# Design review: a minibinder against ribosomal protein uL24

The target was bacterial uL24, a protein of the large ribosomal subunit.

Target sequence: MARIKKGDTVAILGGKDKGKTGKVLQVWPETERALVERINLVKHFERRSQQNQAGGIVEREGAIALAKLAPVCPKCQKPARVGWRVSGTDEKRRICRRCQEPL

Starting binder, 89 residues: HHYNVAAIADKLTELEYLAQKYAGDESKKKARRLKRKLIKAYKKIRKNQSKRGARKFLKNARKLLKELKKANKEKAEYYFKALDEVMAQ

Structure prediction before any mutation:
């Protein structure tokens, strides 16, 4: 069961974006990296294509280490330390250790 | 020789994302094959600092970037330069 999942709202714990939050766009378990919406933006020059009709200088999310991320607890509104509960269906669920609510 | 596993992980993640977004149809099969080889090489570097793994990673990363150059030349050229810098140590 992953600590950080696609779609989570996460807080950035370190680096230039420390203190910011964003939605996880994609996770790569093999490299322990994720893309987080509007976090770790890096500038590229892109020529026109079907995916970018305008071209020119664009910013795209760069990969960030999962270790720099914490899910934001919806109840506490703060970065959560992830705990785990086994439900009646034997599925492990993430919980916030502070308030014990589901993440 | 001590490879920067974190930097290599970042580069692999970026290459996978680029291939996902920008590989053309004729490049899809090759990109998928090269991705598997990159992950395999990365794991060897992570596990035991394998020089052979690093060599294979660089070789296959350069091949993948060549495929991406067909779709986005300037972005591919940027990553060729960045890849050399990561592996030059």
């Amino acid at each position: 069961m992953a600590r950080i999942k696609k779609g989570d709202t996460v807080a950035i714990l370190g680096g230039k974006d420390k203190g910011k939050t964003g939605k996880v766009l994609q996770v790569w378990p093999e490299t322990e990296r994720a893309l987080v919406e509007r976090i770790n933006l890096v500038k590229h020059f892109e020529r026109r294509s079907q995916q970018n009709q305008a071209g020119g200088i664009v910013e795209r999310e760069g990969a960030i280490a999962l270790a720099k991320l914490a899910p934001v607890c919806p109840k506490c509104q703060k970065p959560a330390r992830v705990g785990w509960r086994v439900s009646g269906t034997d599925e492990k669920r993430r919980i916030c250790r502070r308030c014990q609510e589901p993440l | 020789h001590h490879y920067n596993v974190a930097a290599i992980a970042d580069k692999l993640t970026e290459l996978e994302y680029l291939a996902q977004k920008y590989a053309g149809d004729e490049s899809k099969k090759k990109a998928r094959r090269l991705k598997r080889k990159l992950i395999k090489a990365y794991k060897k570097i992570r596990k035991n600092q394998s020089k052979r793994g690093a060599r294979k990673f660089l070789k296959n990363a350069r091949k993948l970037l060549k495929e991406l150059k067909k779709a986005n030349k300037e972005k591919a050229e940027y990553y060729f330069k960045a890849l050399d810098e990561v592996m030059a140590q």

The site on the target included a patch around W28, T31 and R33, and a strand and loop running from K43 to R47. Binder helix 1 lay across the first patch, helix 2 met its edge at target E30 and T31, and helix 4 reached target F45 and E46. All structures and binding effects here were computed, and none was measured in a laboratory.

Each mutant was made from the running best and compared with it. Residues belong to the binder unless identified as the target's.

## Helices 1 and 4 and the loop at position 72

The first mutant combined A9R and E74P. A9 had grazed target T31 and R33, and E74 had rested on target F45. For the complex, the pair was predicted to be a strongly affinity-reducing change, and the starting design remained the running best. The mutant could not be placed reliably on the target, leaving no contacts to interpret. Arginine may have crowded and repelled target R33, proline may have distorted helix 4, or both.

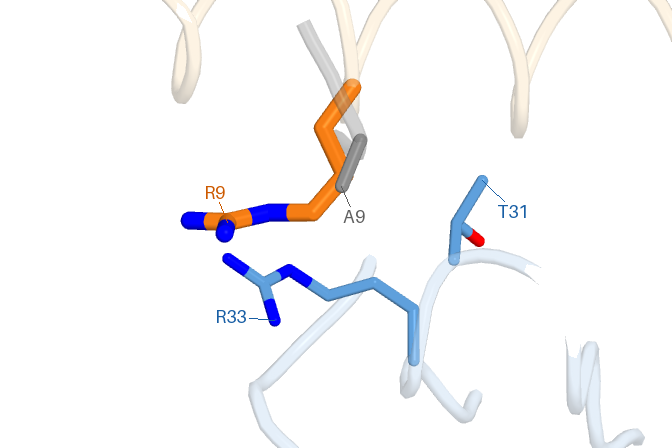
A9R beside target T31 and R33, with the old side chain in gray, the new one in orange and target residues in blue. The close-ups each come from a single predicted structure, whose polar contacts are dashed; the text counts only contacts that most of the models share.

E16M replaced a helix 1 glutamate that lay against target W28 and hydrogen-bonded to it. Predicted binding strength grew greatly, and the mutant became the running best. M16 kept the packing without the hydrogen bond. A flexible, nonpolar side chain probably suited the indole ring better than a carboxylate, which is costly to shield from water.

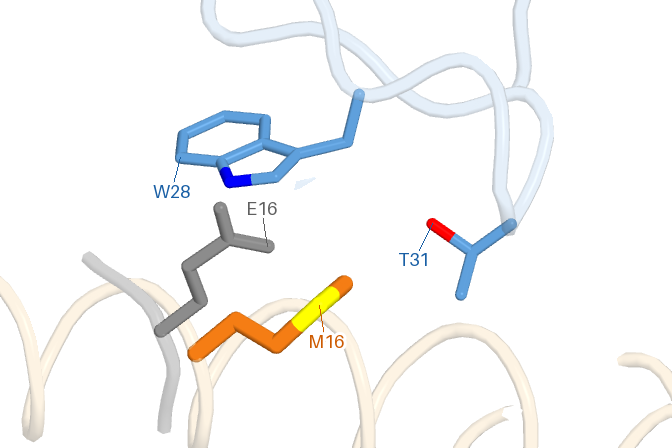
E16M with target W28 and T31.

K11F and K75M were made together. K11, on helix 1, had no lasting contact with the target, while K75, on helix 4, hydrogen-bonded to target H44 in the running best. Following these substitutions, the binder was expected to bind more tightly, and both were carried forward. Neither new side chain engaged the target consistently in this model, although E14 gained a salt bridge to target R60 and Y17 settled against the same arginine. The contacts did not reveal which substitution was responsible.

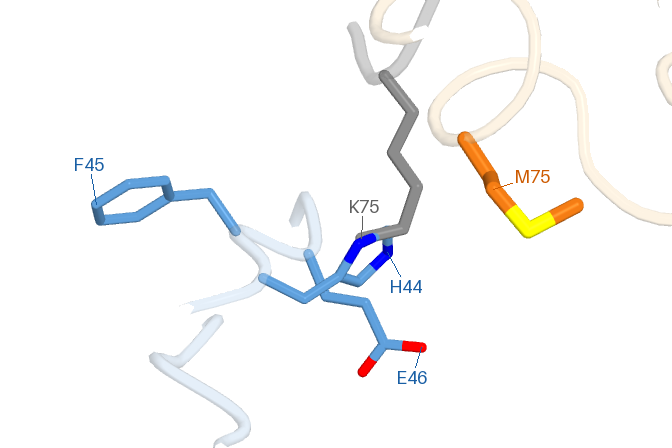
K75M with target H44, F45 and E46.

N72S changed a loop residue that had made no regular contact with the target. With the serine in place, the binder was modelled as binding more tightly, and it became the running best. S72 lay against target R47, while the salt bridge from E14 to target R60 disappeared. The smaller side chain may have let the binder and target loops fit more closely.

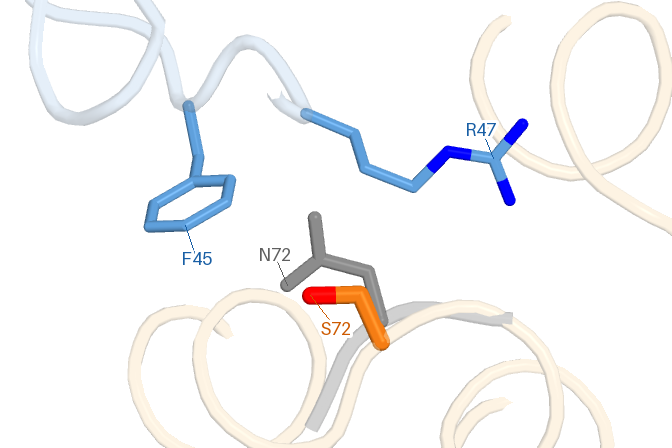
N72S with target F45 and R47, the old binder laid onto the new pose.

## The face of helix 1 and its helix 2 flank

Y17E was paired with L18I. Y17 had rested against target W28 and H44 and hydrogen-bonded to target R60, whereas L18 only brushed target H44. The pair was computed to reduce affinity and was not kept. E17 still touched both rings but lacked the hydrogen bond. Nearby, Y22 and S72 gained packing against target F45, and Y22 gained a backbone hydrogen bond with target R47, while S72 left that arginine and Y78 left target F45. Glutamate was plausibly a poor stand-in for an aromatic ring, though this mutant could not separate the substitutions.

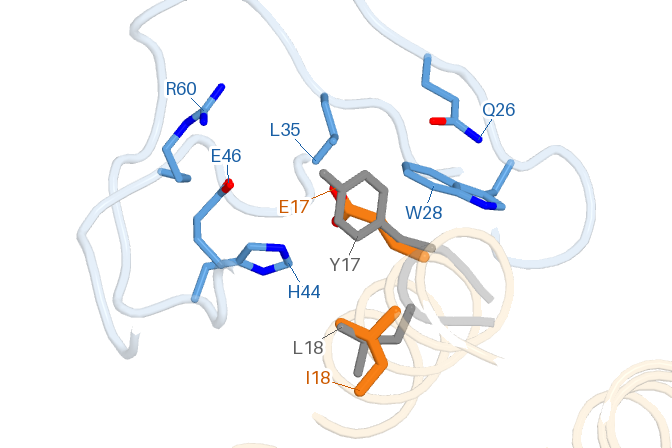
Y17E and L18I with target residues including W28, H44 and R60.

T13D and Y22R both altered helix 1. T13 had nestled among target W28, R33 and A63 and hydrogen-bonded to target T31. Y22 had lain along target R47 and hydrogen-bonded to its backbone. Predicted binding strength shrank sharply, and the running best stood. No dependable model of the complex emerged. Burying a charge in the threonine's niche and setting an arginine beside target R47 were both possible causes.

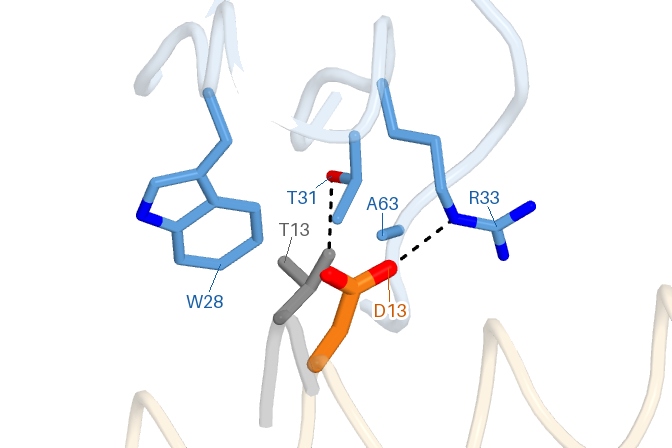
T13D with target W28, T31, R33 and A63.

The next mutant carried L18F and Y42E. L18 had lightly touched target H44, and Y42, on helix 2, had covered target T31. The binder was expected to bind much less tightly, and the pair was dropped. F18 found no stable partner, and E42 only skimmed target E30. E14 and Y78 made new hydrogen bonds to the target backbone but lost their respective contacts with target H44 and I57, and Y22 lost its hydrogen bond. Exchanging a packed ring for a negative charge near target E30 may have been costly, but L18F could also have contributed.

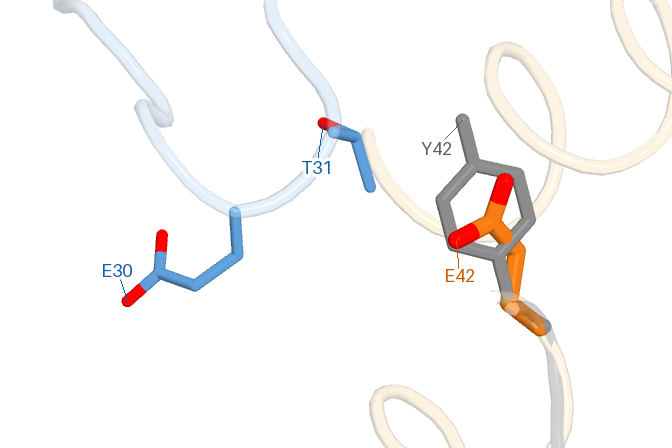
Y42E with target E30 and T31.

## Around target F45

Y79F removed the hydroxyl from a helix 4 tyrosine that leaned on target F45 and hydrogen-bonded to its backbone. Once this substitution was made, the binder was predicted to bind more loosely, so Y79 stayed. F79 made only glancing contact with target H44. M75 lost the packing against target F45 that it had in the running best, Y22 lost its hydrogen bond, and E14 shifted from target H44 to target R60 and A63. The hydroxyl probably held the ring in position against the strand.

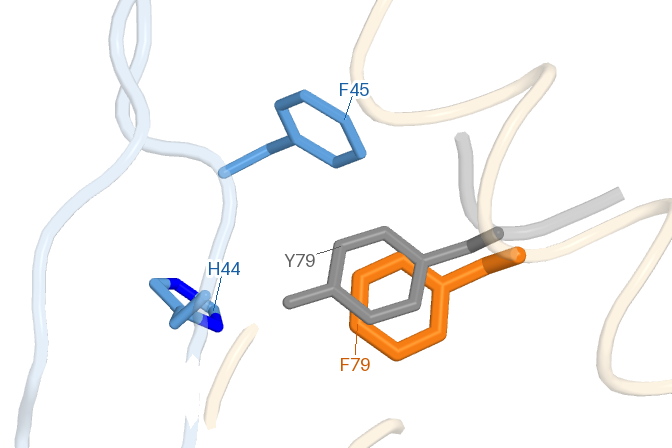
Y79F with target H44 and F45.

L18Y and Y22W enlarged the leucine at the edge of target H44 and the tyrosine bonded to the backbone of target R47. Together they were a predicted affinity-reducing change and were set aside. Y18 lay against target H44 and F45 and hydrogen-bonded to the latter's backbone. W22 spread over target F45, E46 and R47 without the old hydrogen bond. Meanwhile Y79 lost its bond to the target F45 backbone, and S72 and Y78 parted from target R47 and I57, respectively. The larger rings seemed to compete with existing contacts for the same surface.

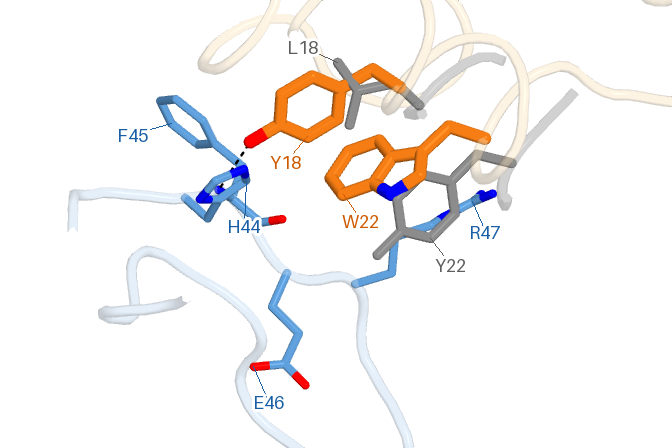
L18Y and Y22W with target H44, F45, E46 and R47.

## From target Q26 to R33

L18V and Y42R replaced the leucine near target H44 and the tyrosine resting on target T31. Computed binding strength shrank, and neither was retained. V18 made no lasting contact. R42 still touched target T31, hydrogen-bonded to the backbone of target E30 and formed a salt bridge with target E32, but it also approached the positively charged target R33. E14 regained its salt bridge to target R60. Repulsion or the missing ring may have outweighed these gains, although the share due to L18V was unknown.

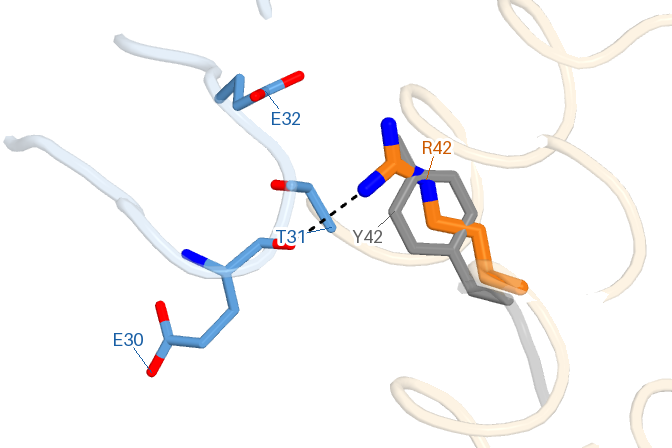
Y42R with target E30, T31 and E32.

A9I enlarged the alanine that just reached target T31 and R33. Following this single substitution, the binder was expected to bind far less tightly, and A9 was kept. I9 pressed against target T31, while A6 lost its backbone hydrogen bond with target R33 and Y42 came away from target T31. M16 picked up contacts with target E30 and T31, and K35 formed a salt bridge with target E30. The rearrangement suggested that there was little room here, and that the branched side chain pushed the helices out of their fit.

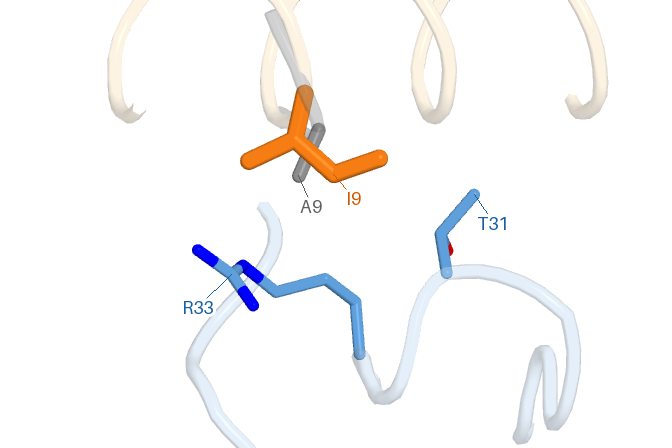
A9I with target T31 and R33.

Q20V and K21L made adjacent helix 1 positions nonpolar. Q20 had hydrogen-bonded to target Q26, and K21 had scarcely reached target E46. With both in place, the binder was modelled as binding more loosely, and the running best was unchanged. Neither new residue held a target contact, and S72 and Y78 slipped from target R47 and F45, respectively. A likely cost was the loss of the glutamine's hydrogen bond with no packing in return, though neither substitution was tested alone.

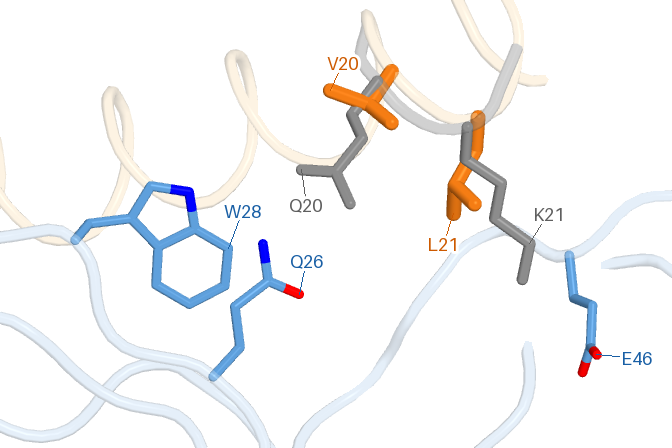
Q20V and K21L with target Q26, W28 and E46.

## The surfaces of helices 2 and 4

E77K reversed the charge of a helix 4 residue with no regular partner on the target. It was predicted to be an affinity-neutral change and was not carried forward. K77 also stayed clear of the target, which probably explained the tolerance. S72 and Y78 again lost their packing against target R47 and F45, so those losses alone were weak explanations for a drop in other mutants.

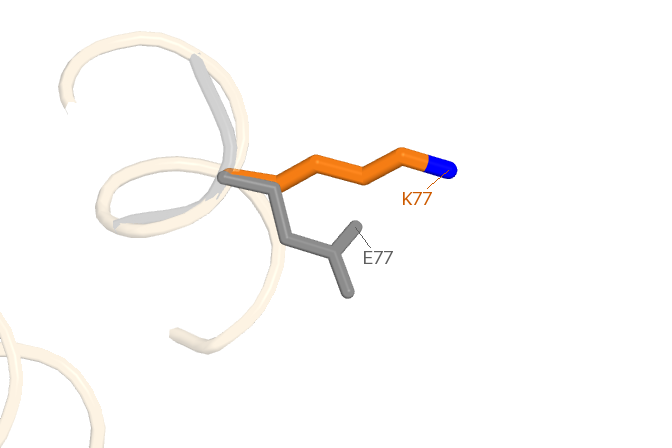
E77K, with no target residue close enough to be drawn.

K43R and R46K exchanged basic residues on helix 2. K43 had not engaged the target, while R46 had formed a salt bridge with target E32. Predicted binding strength persisted at about the same level, and the running best was retained. R43 remained unengaged and K46 preserved the salt bridge, suggesting that either positive side chain could serve there.

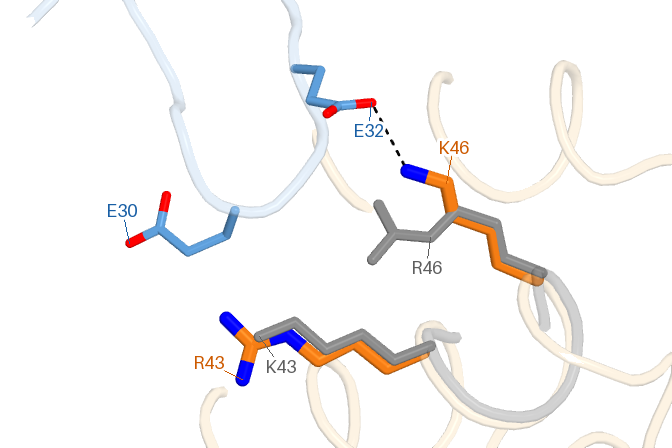
R46K and K43R with target E30 and E32.

M75K restored the starting lysine in place of the methionine lying against target F45. The binder was then expected to bind less tightly, so M75 stayed. K75 formed a salt bridge with target E46 but sat near the like charge of target R60. Y22 lost its hold on target R47, and E14 moved from target H44 to target G62 and A63. An uncharged side chain apparently suited this spot better. The reversal supported a role for K75M in the earlier paired gain, while leaving that of K11F unresolved.

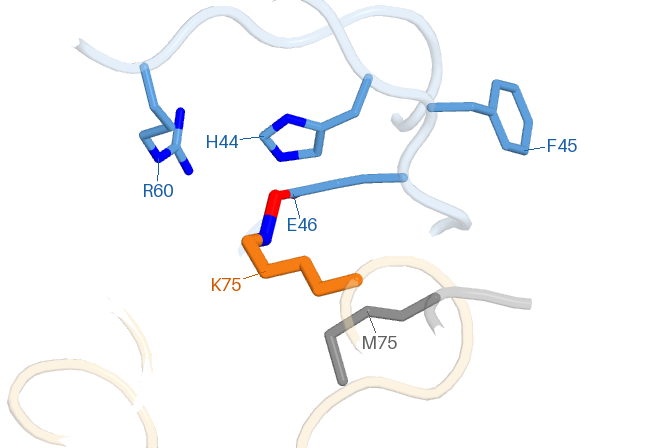
M75K with target H44, F45, E46 and R60.

## The rings facing target T31 and W28

Y42F took the hydroxyl off the tyrosine covering target T31. With phenylalanine there, the binder was predicted to bind about as before, and Y42 was left in place. F42 made the same contact, implying that the ring mattered and the hydroxyl was dispensable. That reading also fitted the poorer predictions for the paired mutants containing Y42E and Y42R.

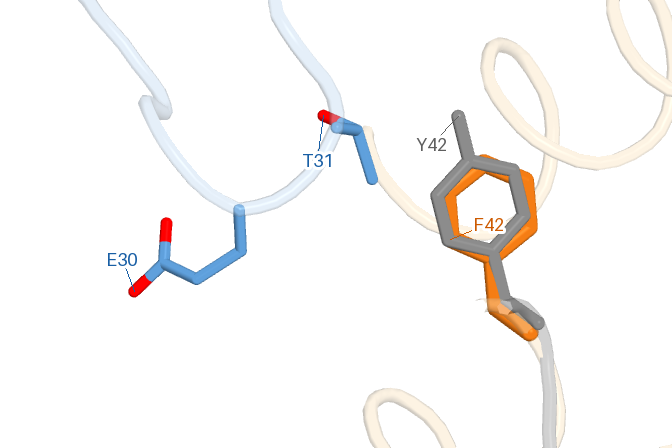
Y42F with target E30 and T31.

Y17E was also made alone, replacing the tyrosine that spanned target W28 and H44 and hydrogen-bonded to target R60. It was computed to be an affinity-reducing change and was not adopted. E17 touched only target W28, and S72 lost contact with target R47. No salt bridge to target R60 appeared, perhaps because glutamate lacked the tyrosine's reach. Y17E could therefore have accounted for the earlier decline without help from L18I.

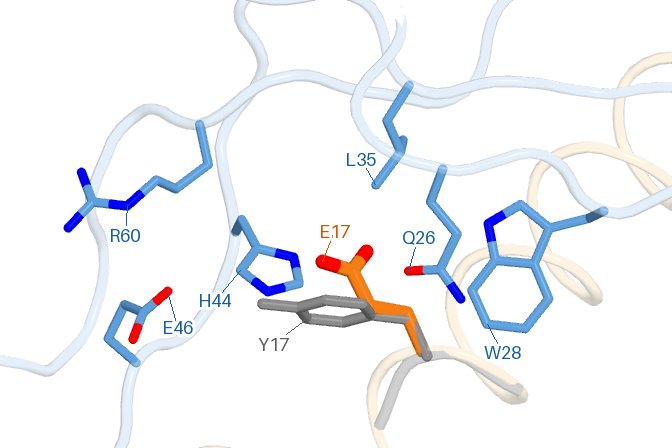
Y17E with target residues including W28, H44 and R60.

## The whole interface

The best design overall carried K11F, E16M, N72S and K75M. Its interface was modelled with confidence, and it was predicted to bind far more tightly than the starting design.

Final binder: HHYNVAAIADFLTELMYLAQKYAGDESKKKARRLKRKLIKAYKKIRKNQSKRGARKFLKNARKLLKELKKASKEMAEYYFKALDEVMAQ

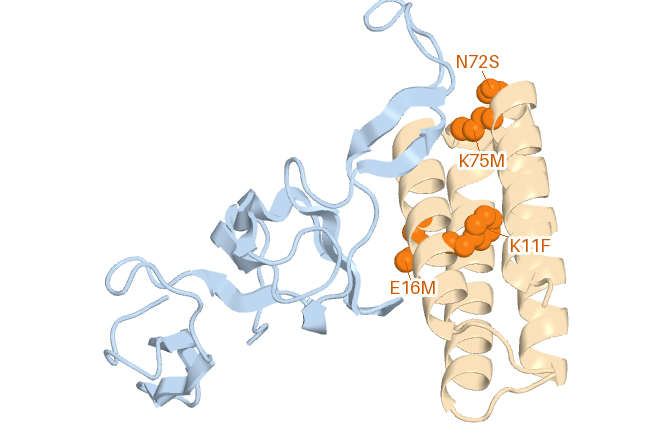
The final complex, with the target in pale blue, the binder in pale orange and the side chains that differ from the start as orange spheres.

Around target W28, T31 and R33, the predictions favored a close fit of uncharged side chains: a small residue at position 9, methionine at 16, tyrosine at 17, and either tyrosine or phenylalanine at 42. T13 sat within this patch and Q20 hydrogen-bonded at its rim, and both looked worth keeping, though each was changed only in a pair. Complementary charges lay alongside, with the untested D10 against target R33 and arginine or lysine at 46 against target E32.

Along target H44 to R47, the predictions favored serine at 72, methionine over lysine at 75, and a tyrosine at 79 whose hydroxyl could reach the target backbone. E14, Y22, E74 and Y78 completed that surface in the model. The predictions argued against bulk at 9, glutamate at 16 or 17 and, less certainly, charge at 13, 22 or 42 and proline in helix 4. They also gave reason to avoid larger rings at 18 and 22 together, where new contacts came at the expense of those already in place.